The starting design is a 65-residue minibinder that lays its second and third helices against a rhodanese domain-containing protein from Actinomycetota. All structures and effects on binding described here are computed by a model, not measured.

Target sequence: MGEQRTWQHRTVWNRTAAVGVLFGSLVFLGCSSKEEVVIPPASAEQVTRLDSAQGKALIDSPAKVLVVDVRPRGEYMSGHLVGAQSIDSTDQAAWEFRTAELDKDLPTVVYCSTAACSENAAGMLIGAGFTQVYDLGGIADWDPSELSVDKPG

Starting binder: GISLSEMVDQFVEEARNSGADLDDLYEDFFYDLLDYWREEGFSREELARAVAKGYRAYKRLKREQ

Computed backbone of the complex, before any changes:
């Protein structure tokens, strides 16, 4: 029966009756083609917009990426992206001190509850000297199969 | 009342004793520090020093993980 230990599509079952001959070389099966998600190059002068798949790929990449949740603290506490920092863009002191702690040359992904809020915060990051700002938009518009906020904890 | 600097010391003690996630504790501490600063009327210079002290402590604790 099927085993999901490493889960990689291992439903060996019901191939063809002659499939046994192929097993000698199936370590070389072509993986189903995966389209590479391409992250647009950043600009120090403007925000780069990402869709949900691009955002997930950047956040999950081995590169060090800053993820910034600019929603009010209470919304952050109700659930946020894994690794996201809470920097409420409507709290001037929080904004000033928290953004001053960040390495402004790192890729920085920003999101909010809505696209308009996220776009505004992304512009504020550009104005604060961040050189690689990626706008991931509003949670309301995300593809939930790619991105979802974590539960508190 | 305690000073903002003493509030940082409480954060460090909690981080070492509680077993809670350090990033979550730092986030809670930072916003509590801002609230306390506003409530008690500490100077902005006092806030800046406490924020810097708190951030240095957070970085050190993070390296110890």
């Amino acid at each position: 029966m099927g085993e999901q230990r490493t889960w990689q599509h291992r439903t060996v079952w019901n191939r063809t009756a002659a499939v046994g001959v192929l097993f000698g070389s199936l370590v070389f099966l072509g993986c189903s083609s995966k389209e590479e998600v391409v992250i647009p190059p950043a600009s120090a002068e403007q925000v780069t917009r990402l869709d949900s798949a691009q955002g997930k790929a950047l956040i999950d990449s081995p590169a060090k990426v800053l993820v910034v949740d600019v929603r009010p603290r209470g919304e952050y506490m109700s659930g946020h992206l894994v690794g996201a920092q809470s920097i409420d863009s409507t709290d001037q002191a929080a904004w000033e001190f928290r953004t001053a702690e960040l390495d402004k040359d790192l890729p920085t992904v920003v999101y909010c509850s809505t696209a308009a809020c996220s776009e505004n915060a992304a512009g504020m990051l550009i104005g604060a000297g961040f050189t690689q700002v990626y706008d991931l938009g509003g949670i309301a518009d995300w593809d939930p199969s790619e991105l979802s906020v974590d539960k508190p904890g | 009342g305690i000073s903002l600097s003493e509030m940082v010391d409480q954060f460090v003690e909690e981080a070492r004793n509680s077993g809670a996630d350090l990033d979550d504790l730092y986030e809670d501490f930072f916003y509590d520090l801002l609230d306390y600063w506003r409530e008690e009327g500490f100077s902005r210079e006092e806030l800046a020093r406490a924020v810097a002290k708190g951030y240095r402590a957070y970085k050190r604790l993070k390296r110890e993980q």

Binder residues F30, R44, L47, A48 and V51 gather around F97 on a target helix, while binder L34 covers target A93 and A94. Binder E27 and Y31 hydrogen-bond to the backbone of a target strand at S86.

Charged groups surround this patch. Binder E27 forms salt bridges with target R73 and R98, and binder D28, R38 and R44 pair with target R73, D91 and E96, respectively. Binder Y26 and Y55 both reach target E101. Each round makes replacements in the reference, the best design so far.

## Round 1: Positions 44 and 54

Q: What does R44Y+G54N, in the binder's third helix, do to computed binding?

A: It goes up sharply, and this design becomes the reference. Y44 trades arginine's salt bridge with target E96 for a hydrogen bond and still lies against target F97. Binder E27 also gains contact with target Q85. Position 54 has no lasting target contact before or after. An aromatic neighbour may suit target F97, or removing glycine may steady the helix, but the two effects cannot be separated here.

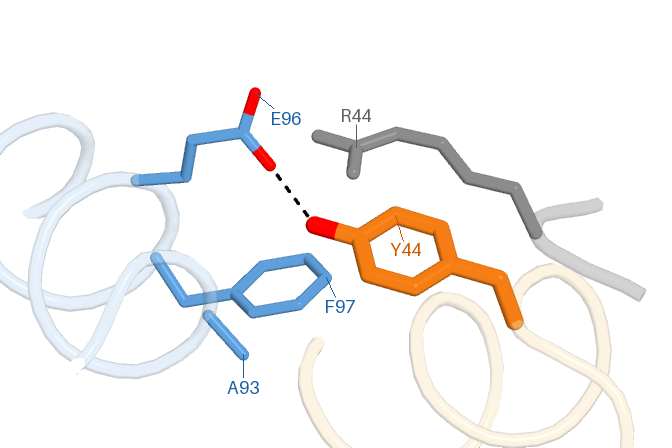
R44Y beside target A93, E96 and F97, with the old side chain gray, the new one orange and target residues blue. Each close-up shows one of several predicted models, with close polar atoms joined by dashes; the description keeps to bonds found in a majority of the models.

## Round 2: Positions 26 and 47

Q: How does Y26R+L47T fare, with one replacement on each contacting helix?

A: It ranks far lower, and the model cannot place it reliably. In the reference, Y26 rests against and hydrogen-bonds to target E101, while L47 touches target F97. Arginine could in principle pair with glutamate, but it lacks tyrosine's ring, and the smaller, polar threonine probably covers target F97 less well.

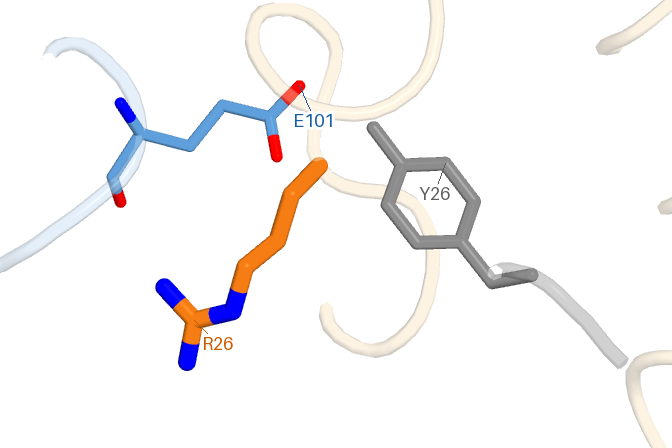
Y26R near target E101, with the variant overlaid on the reference pose.

## Round 3: Along the second helix

Q: What happens with D24M+E27N+F30I+L34D?

A: The result is a much poorer predicted binder that sits differently. Binder E27 loses its salt bridges and strand contacts, and the packing of F30 and L34 on the target helix disappears. None of the new residues keeps a steady hold on the target, although position 24 has none in the reference either. Aspartate is probably a poor cover for the methyl groups of target A93 and A94.

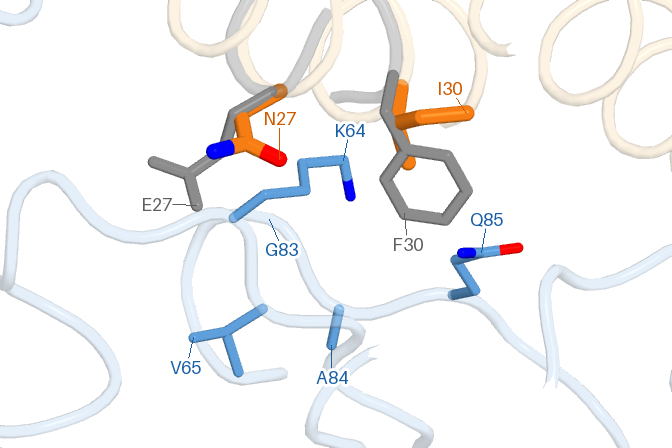
E27N+F30I with target K64, V65, G83, A84 and Q85, the old binder overlaid on the new pose.

## Round 4: Across both helices

Q: Where does D23E+L34Q+V51A+Y55L rank?

A: Far lower, with no dependable pose. Binder D23 has no regular target partner, but L34 covers target A93 and A94, V51 meets target F97, and Y55 hydrogen-bonds to the backbone of target E101. Glutamine adds polarity, alanine removes bulk and leucine has no hydroxyl, so several contacts may suffer together.

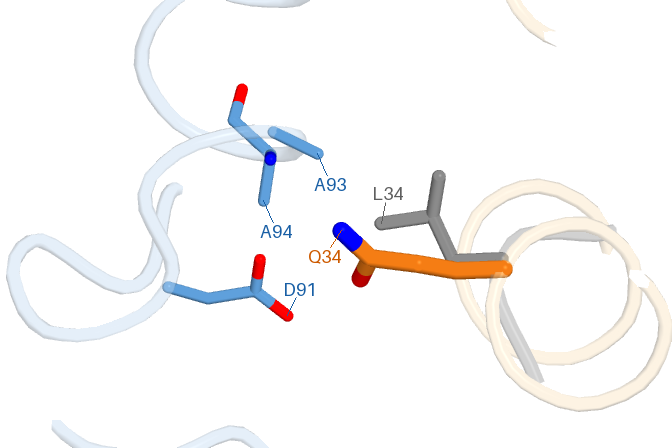
L34Q near target D91, A93 and A94, overlaid on the reference pose.

## Round 5: Positions 30 and 47

Q: Suppose the binder takes F30R+L47I. What follows?

A: Computed binding goes down steeply, and the placement becomes uncertain. Binder F30 normally fits among target A94, F97 and R98, so arginine would bring a positive charge into a largely nonpolar spot beside another arginine. That is a plausible cause, though isoleucine's different branching could also disturb the contact of L47 with target F97.

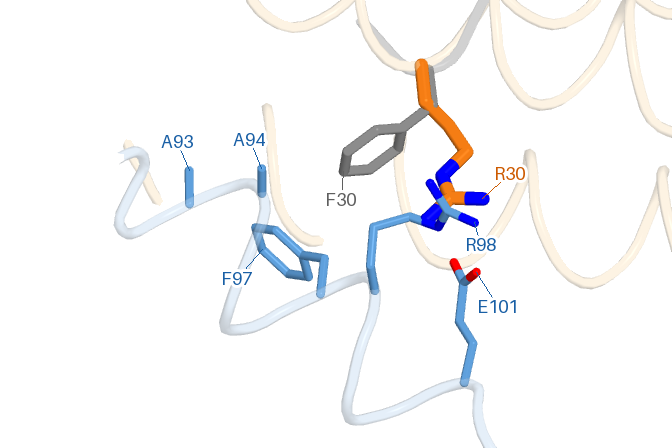
F30R among target A93, A94, F97, R98 and E101, overlaid on the reference pose.

## Round 6: Larger nonpolar residues

Q: L34F+V51M keeps both binder positions hydrophobic. How does it compare?

A: It ranks much lower, and no convincing pose emerges. The reference sets L34 against target A93 and A94, and V51 against target F97. Both replacements are larger, which suggests that shape matters here as well as hydrophobicity.

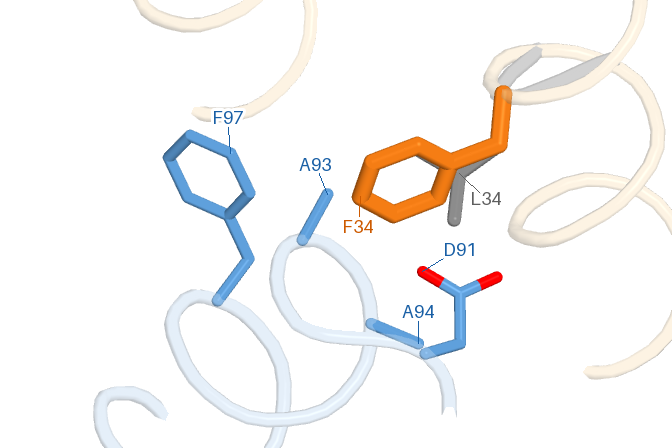
L34F near target D91, A93, A94 and F97, overlaid on the reference pose.

## Round 7: Neighbouring rings

Q: What comes of F30L+Y31Q in the second helix?

A: A far poorer predicted binder, with no trustworthy placement. In the reference, F30 lies on the target helix, while Y31 touches target R73, S86 and A94 and hydrogen-bonds to the target backbone at S86 and D88. Leucine remains nonpolar and glutamine can hydrogen-bond, but they probably cannot reproduce the broad, rigid surfaces of the rings.

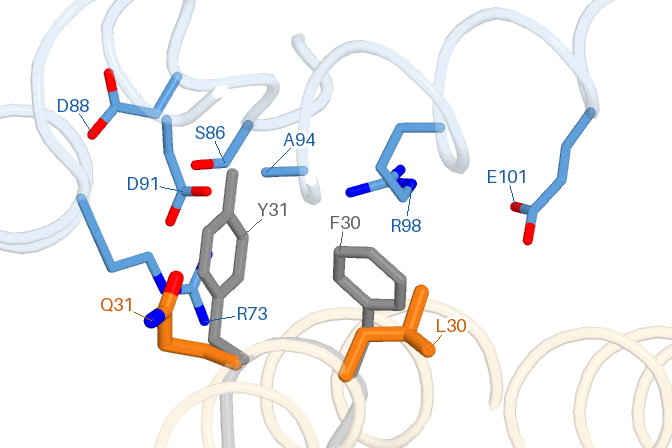
F30L+Y31Q near target R73, S86, D88, A94 and R98, overlaid on the reference pose.

## Round 8: Throughout the binder

Q: What is the effect of M7L+G19D+E27Q+Y55R?

A: Computed binding goes up, and all four replacements carry forward. Q27 gives up the salt bridges to target R73 and R98 but keeps hydrogen bonds to target Y76 and the S86 backbone. R55 retains tyrosine's contacts with target E101 and adds a salt bridge to it.

As the pose shifts, binder D32 pairs with target R73, and binder Y31 leaves target A94 while gaining another hydrogen bond to target S86. These gains may offset the lost charge pairs. Positions 7, in the first helix, and 19, in a loop, stay outside the interface.

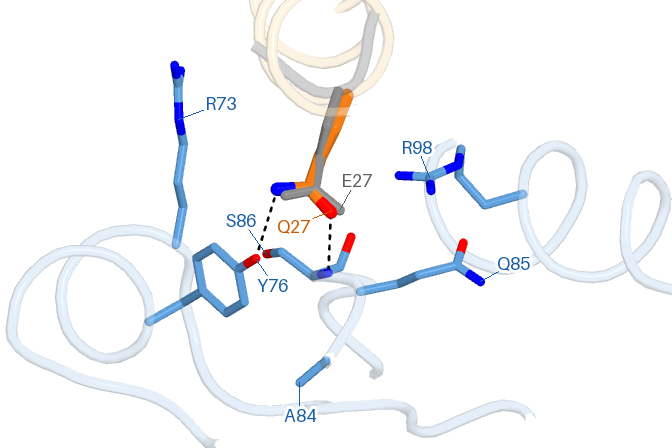
E27Q among target R73, Y76, Q85, S86 and R98.

## Round 9: Polar residues of the second helix

Q: How does the model judge Y26H+Q27M+Y31Q+R38K?

A: It ranks the design far lower and finds no reliable pose. Methionine cannot supply the side-chain hydrogen bonds that glutamine offers target Y76 and S86, and Q31 removes the ring beside the target strand. Histidine and lysine are milder changes, but their shorter reach may weaken the links from Y26 to target E101 and from R38 to target D91.

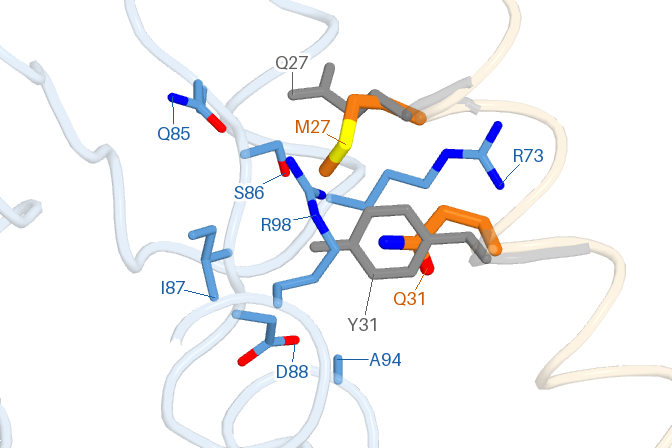
Q27M+Y31Q near target R73, Q85, S86 and D88, overlaid on the reference pose.

## Round 10: Positions 27 and 28

Q: What if Q27Y+D28F adds two rings to the second helix?

A: Computed binding goes down heavily, leaving the pose unresolved. The reference uses Q27 for hydrogen bonds to target Y76 and S86, and D28 for a salt bridge with target R73. Phenylalanine cannot make that bridge, and two bulky rings may fit poorly along this polar edge.

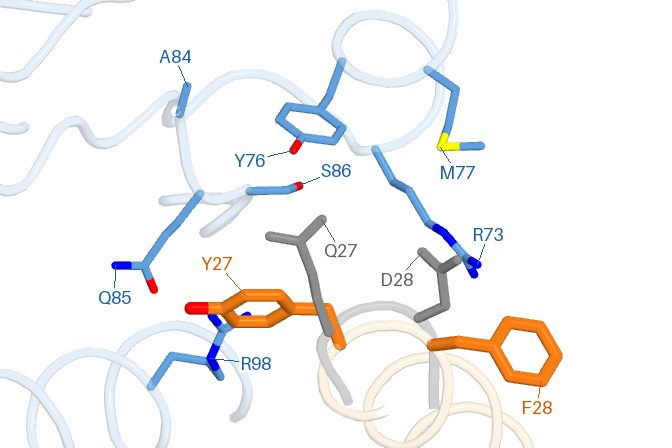
Q27Y+D28F near target R73, Y76, M77 and S86, overlaid on the reference pose.

## Round 11: Positions 48 and 51

Q: And what if A48Y+V51Y adds two rings to the third helix?

A: The design ranks lower. Both tyrosines keep the smaller residues' contact with target F97, and Y51 also reaches target E101, but the binder shifts. Its D24 gains target M77 and H80, and its Q27 exchanges a hydrogen bond to target Y76 for one to target R98. Binder Y26 loses target E101. The added bulk seems to push the binder into a less favorable seat.

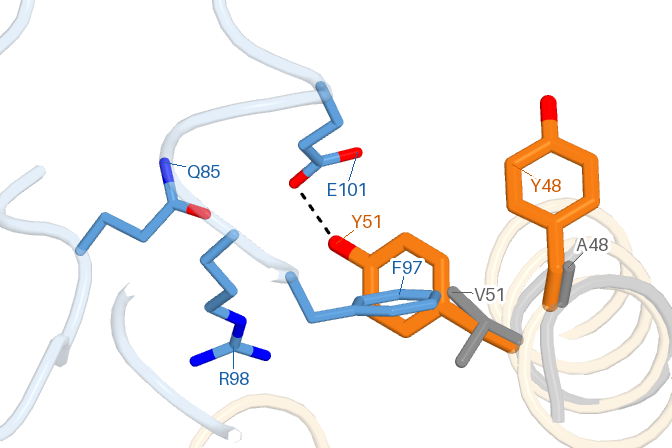
A48Y+V51Y with target Q85, F97, R98 and E101, the old binder overlaid on the new pose.

## Round 12: Positions 28 and 58

Q: Which way does the conservative pair D28E+Y58F move the design?

A: It gives a better predicted binder, which becomes the reference. The longer E28 only grazes target R73, where D28 forms a salt bridge, and position 58 has no persistent target contact with either ring. Binder Y31 also loses packing against target D88, and binder R55 its salt bridge with target E101. The contacts do not explain this gain.

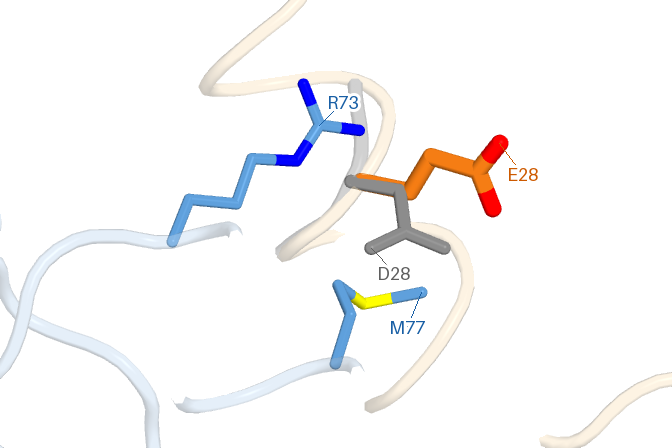
D28E beside target R73 and M77.

## Round 13: Two arginines

Q: What does L34R+Y44R do?

A: It sends computed binding far down. R34 pairs with target D91 and R44 with target E96, but these positions no longer cover target A93, A94 and F97. Binder Y31 also loses hydrogen bonds, and binder D32 its bridge to target R73. Exposed salt bridges appear to be poor compensation for nonpolar packing. As in round 1, the design with Y44 ranks higher, though neither comparison isolates it.

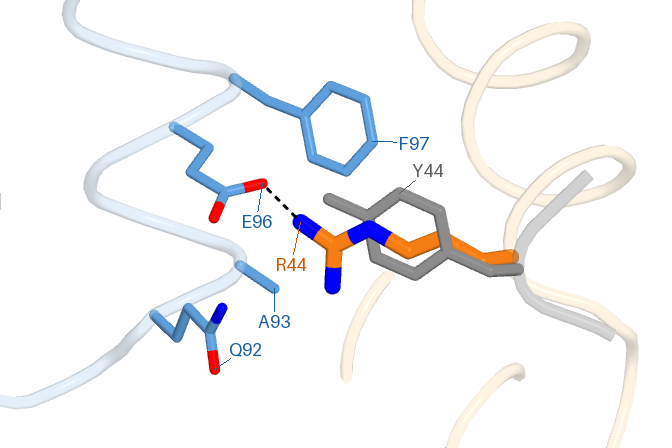
Y44R beside target Q92, A93, E96 and F97.

## Round 14: Positions 30 and 51

Q: F30Y+V51F adds a hydroxyl and a ring. Where does it land?

A: Much lower than the reference. Y30 hydrogen-bonds to the backbone of target S86 and still touches target A94 and R98, but leaves target F97. F51 keeps valine's contact with target F97 and extends to target R98. Meanwhile, binder Q27 loses packing on target S86, and binder D32 its bridge to target R73. The new contacts may come at the expense of the overall fit.

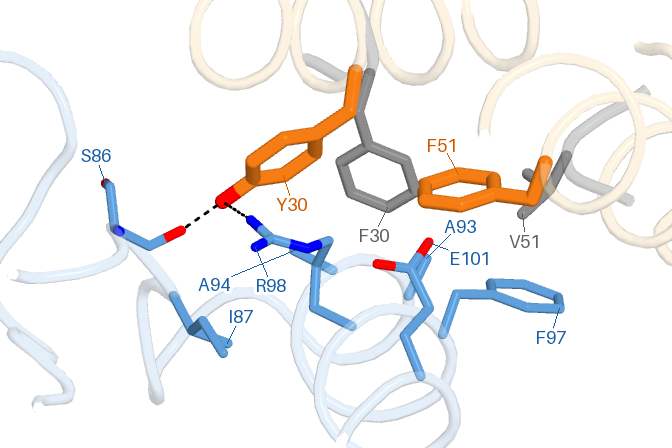
F30Y+V51F among target S86, A94, F97 and R98.

## Round 15: Four aromatic positions

Q: How does the binder respond to Y26H+F30L+Y31E+Y44N?

A: It becomes a far poorer predicted binder whose position is uncertain. Smaller residues replace Y26 at target E101, F30 and Y44 at target F97, and Y31 at target S86. Lost packing is a likely cause, and E31 might also be repelled by target D88.

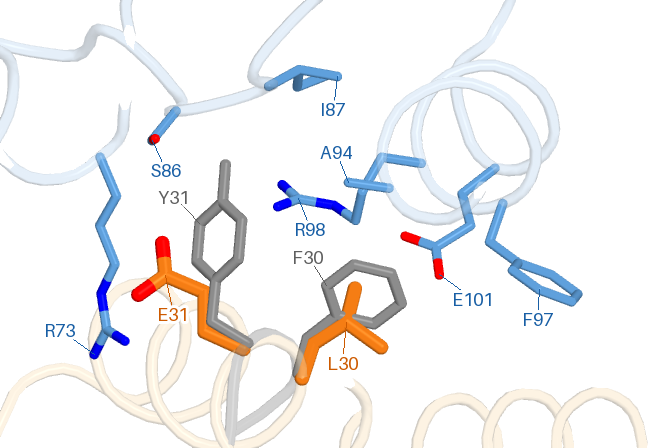
F30L+Y31E near target R73, S86, A94, F97 and R98, overlaid on the reference pose.

## Round 16: From position 27 to 38

Q: What should we expect from Q27E+D32F+L34G+R38A?

A: The variant ranks far lower, without a settled pose. It removes the charges that binder D32 and R38 offer target R73 and D91, along with the leucine covering target A93 and A94. Glycine may also loosen the helix. Earlier references accommodate E27, so the other replacements are likelier causes.

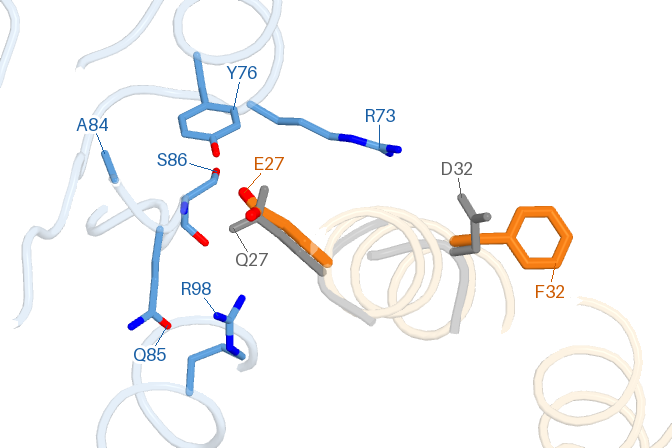
Q27E+D32F near target R73, Y76, S86 and R98, overlaid on the reference pose.

## Round 17: Positions 28 and 55

Q: How does E28D+R55W compare with the reference?

A: Computed binding goes down. D28 regains its salt bridge with target R73, but binder D32 loses its own, and binder Y31 drops a hydrogen bond to target S86 while regaining target A94. W55 lies against target E101 without arginine's hydrogen bond to the backbone. Those lost polar contacts may outweigh the restored bridge.

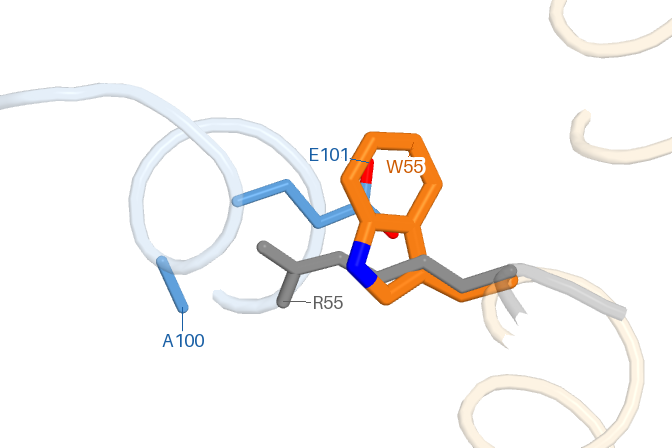
R55W beside target A100 and E101.

## What this target wants

The best design comes from round 12 and ranks far higher than the start, with a confidently predicted interface. It carries M7L+G19D+E27Q+D28E+R44Y+G54N+Y55R+Y58F.

Final binder: GISLSELVDQFVEEARNSDADLDDLYQEFFYDLLDYWREEGFSYEELARAVAKNRRAFKRLKREQ

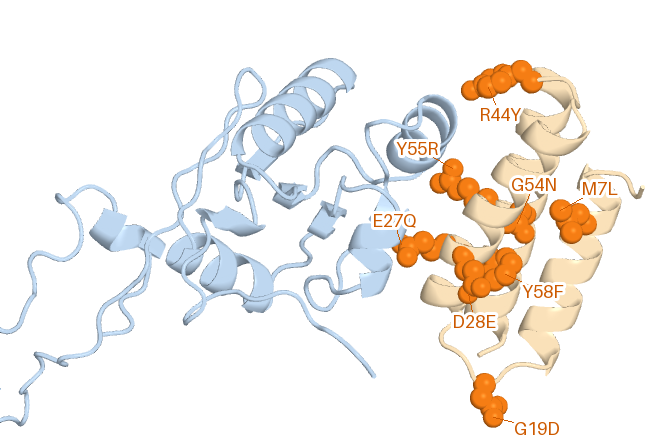
The final complex, with the target pale blue, the binder pale orange and side chains that differ from the start as orange spheres.

Because replacements always come in groups, preferences at single positions are inferences. The predictions favor a closely fitted nonpolar centre: binder F30 and Y44, with the smaller L47, A48 and V51, around target F97, and binder L34 and W37 over target A93.

Around that centre, they favor hydrogen-bonding side chains, with binder Q27 and Y31 at the target's S86 backbone, Y26 and R55 at target E101, and Y44 at target E96. Complementary charges complete the rim, with binder D32 facing target R73 and binder R38 facing target D91.

The predictions disfavor designs that put charged or polar groups at binder positions 30 and 34, remove the ring at 31, or add bulk at 27, 48 and 51. An extra salt bridge or hydrogen bond is not expected to help if it costs the packing on the target helix.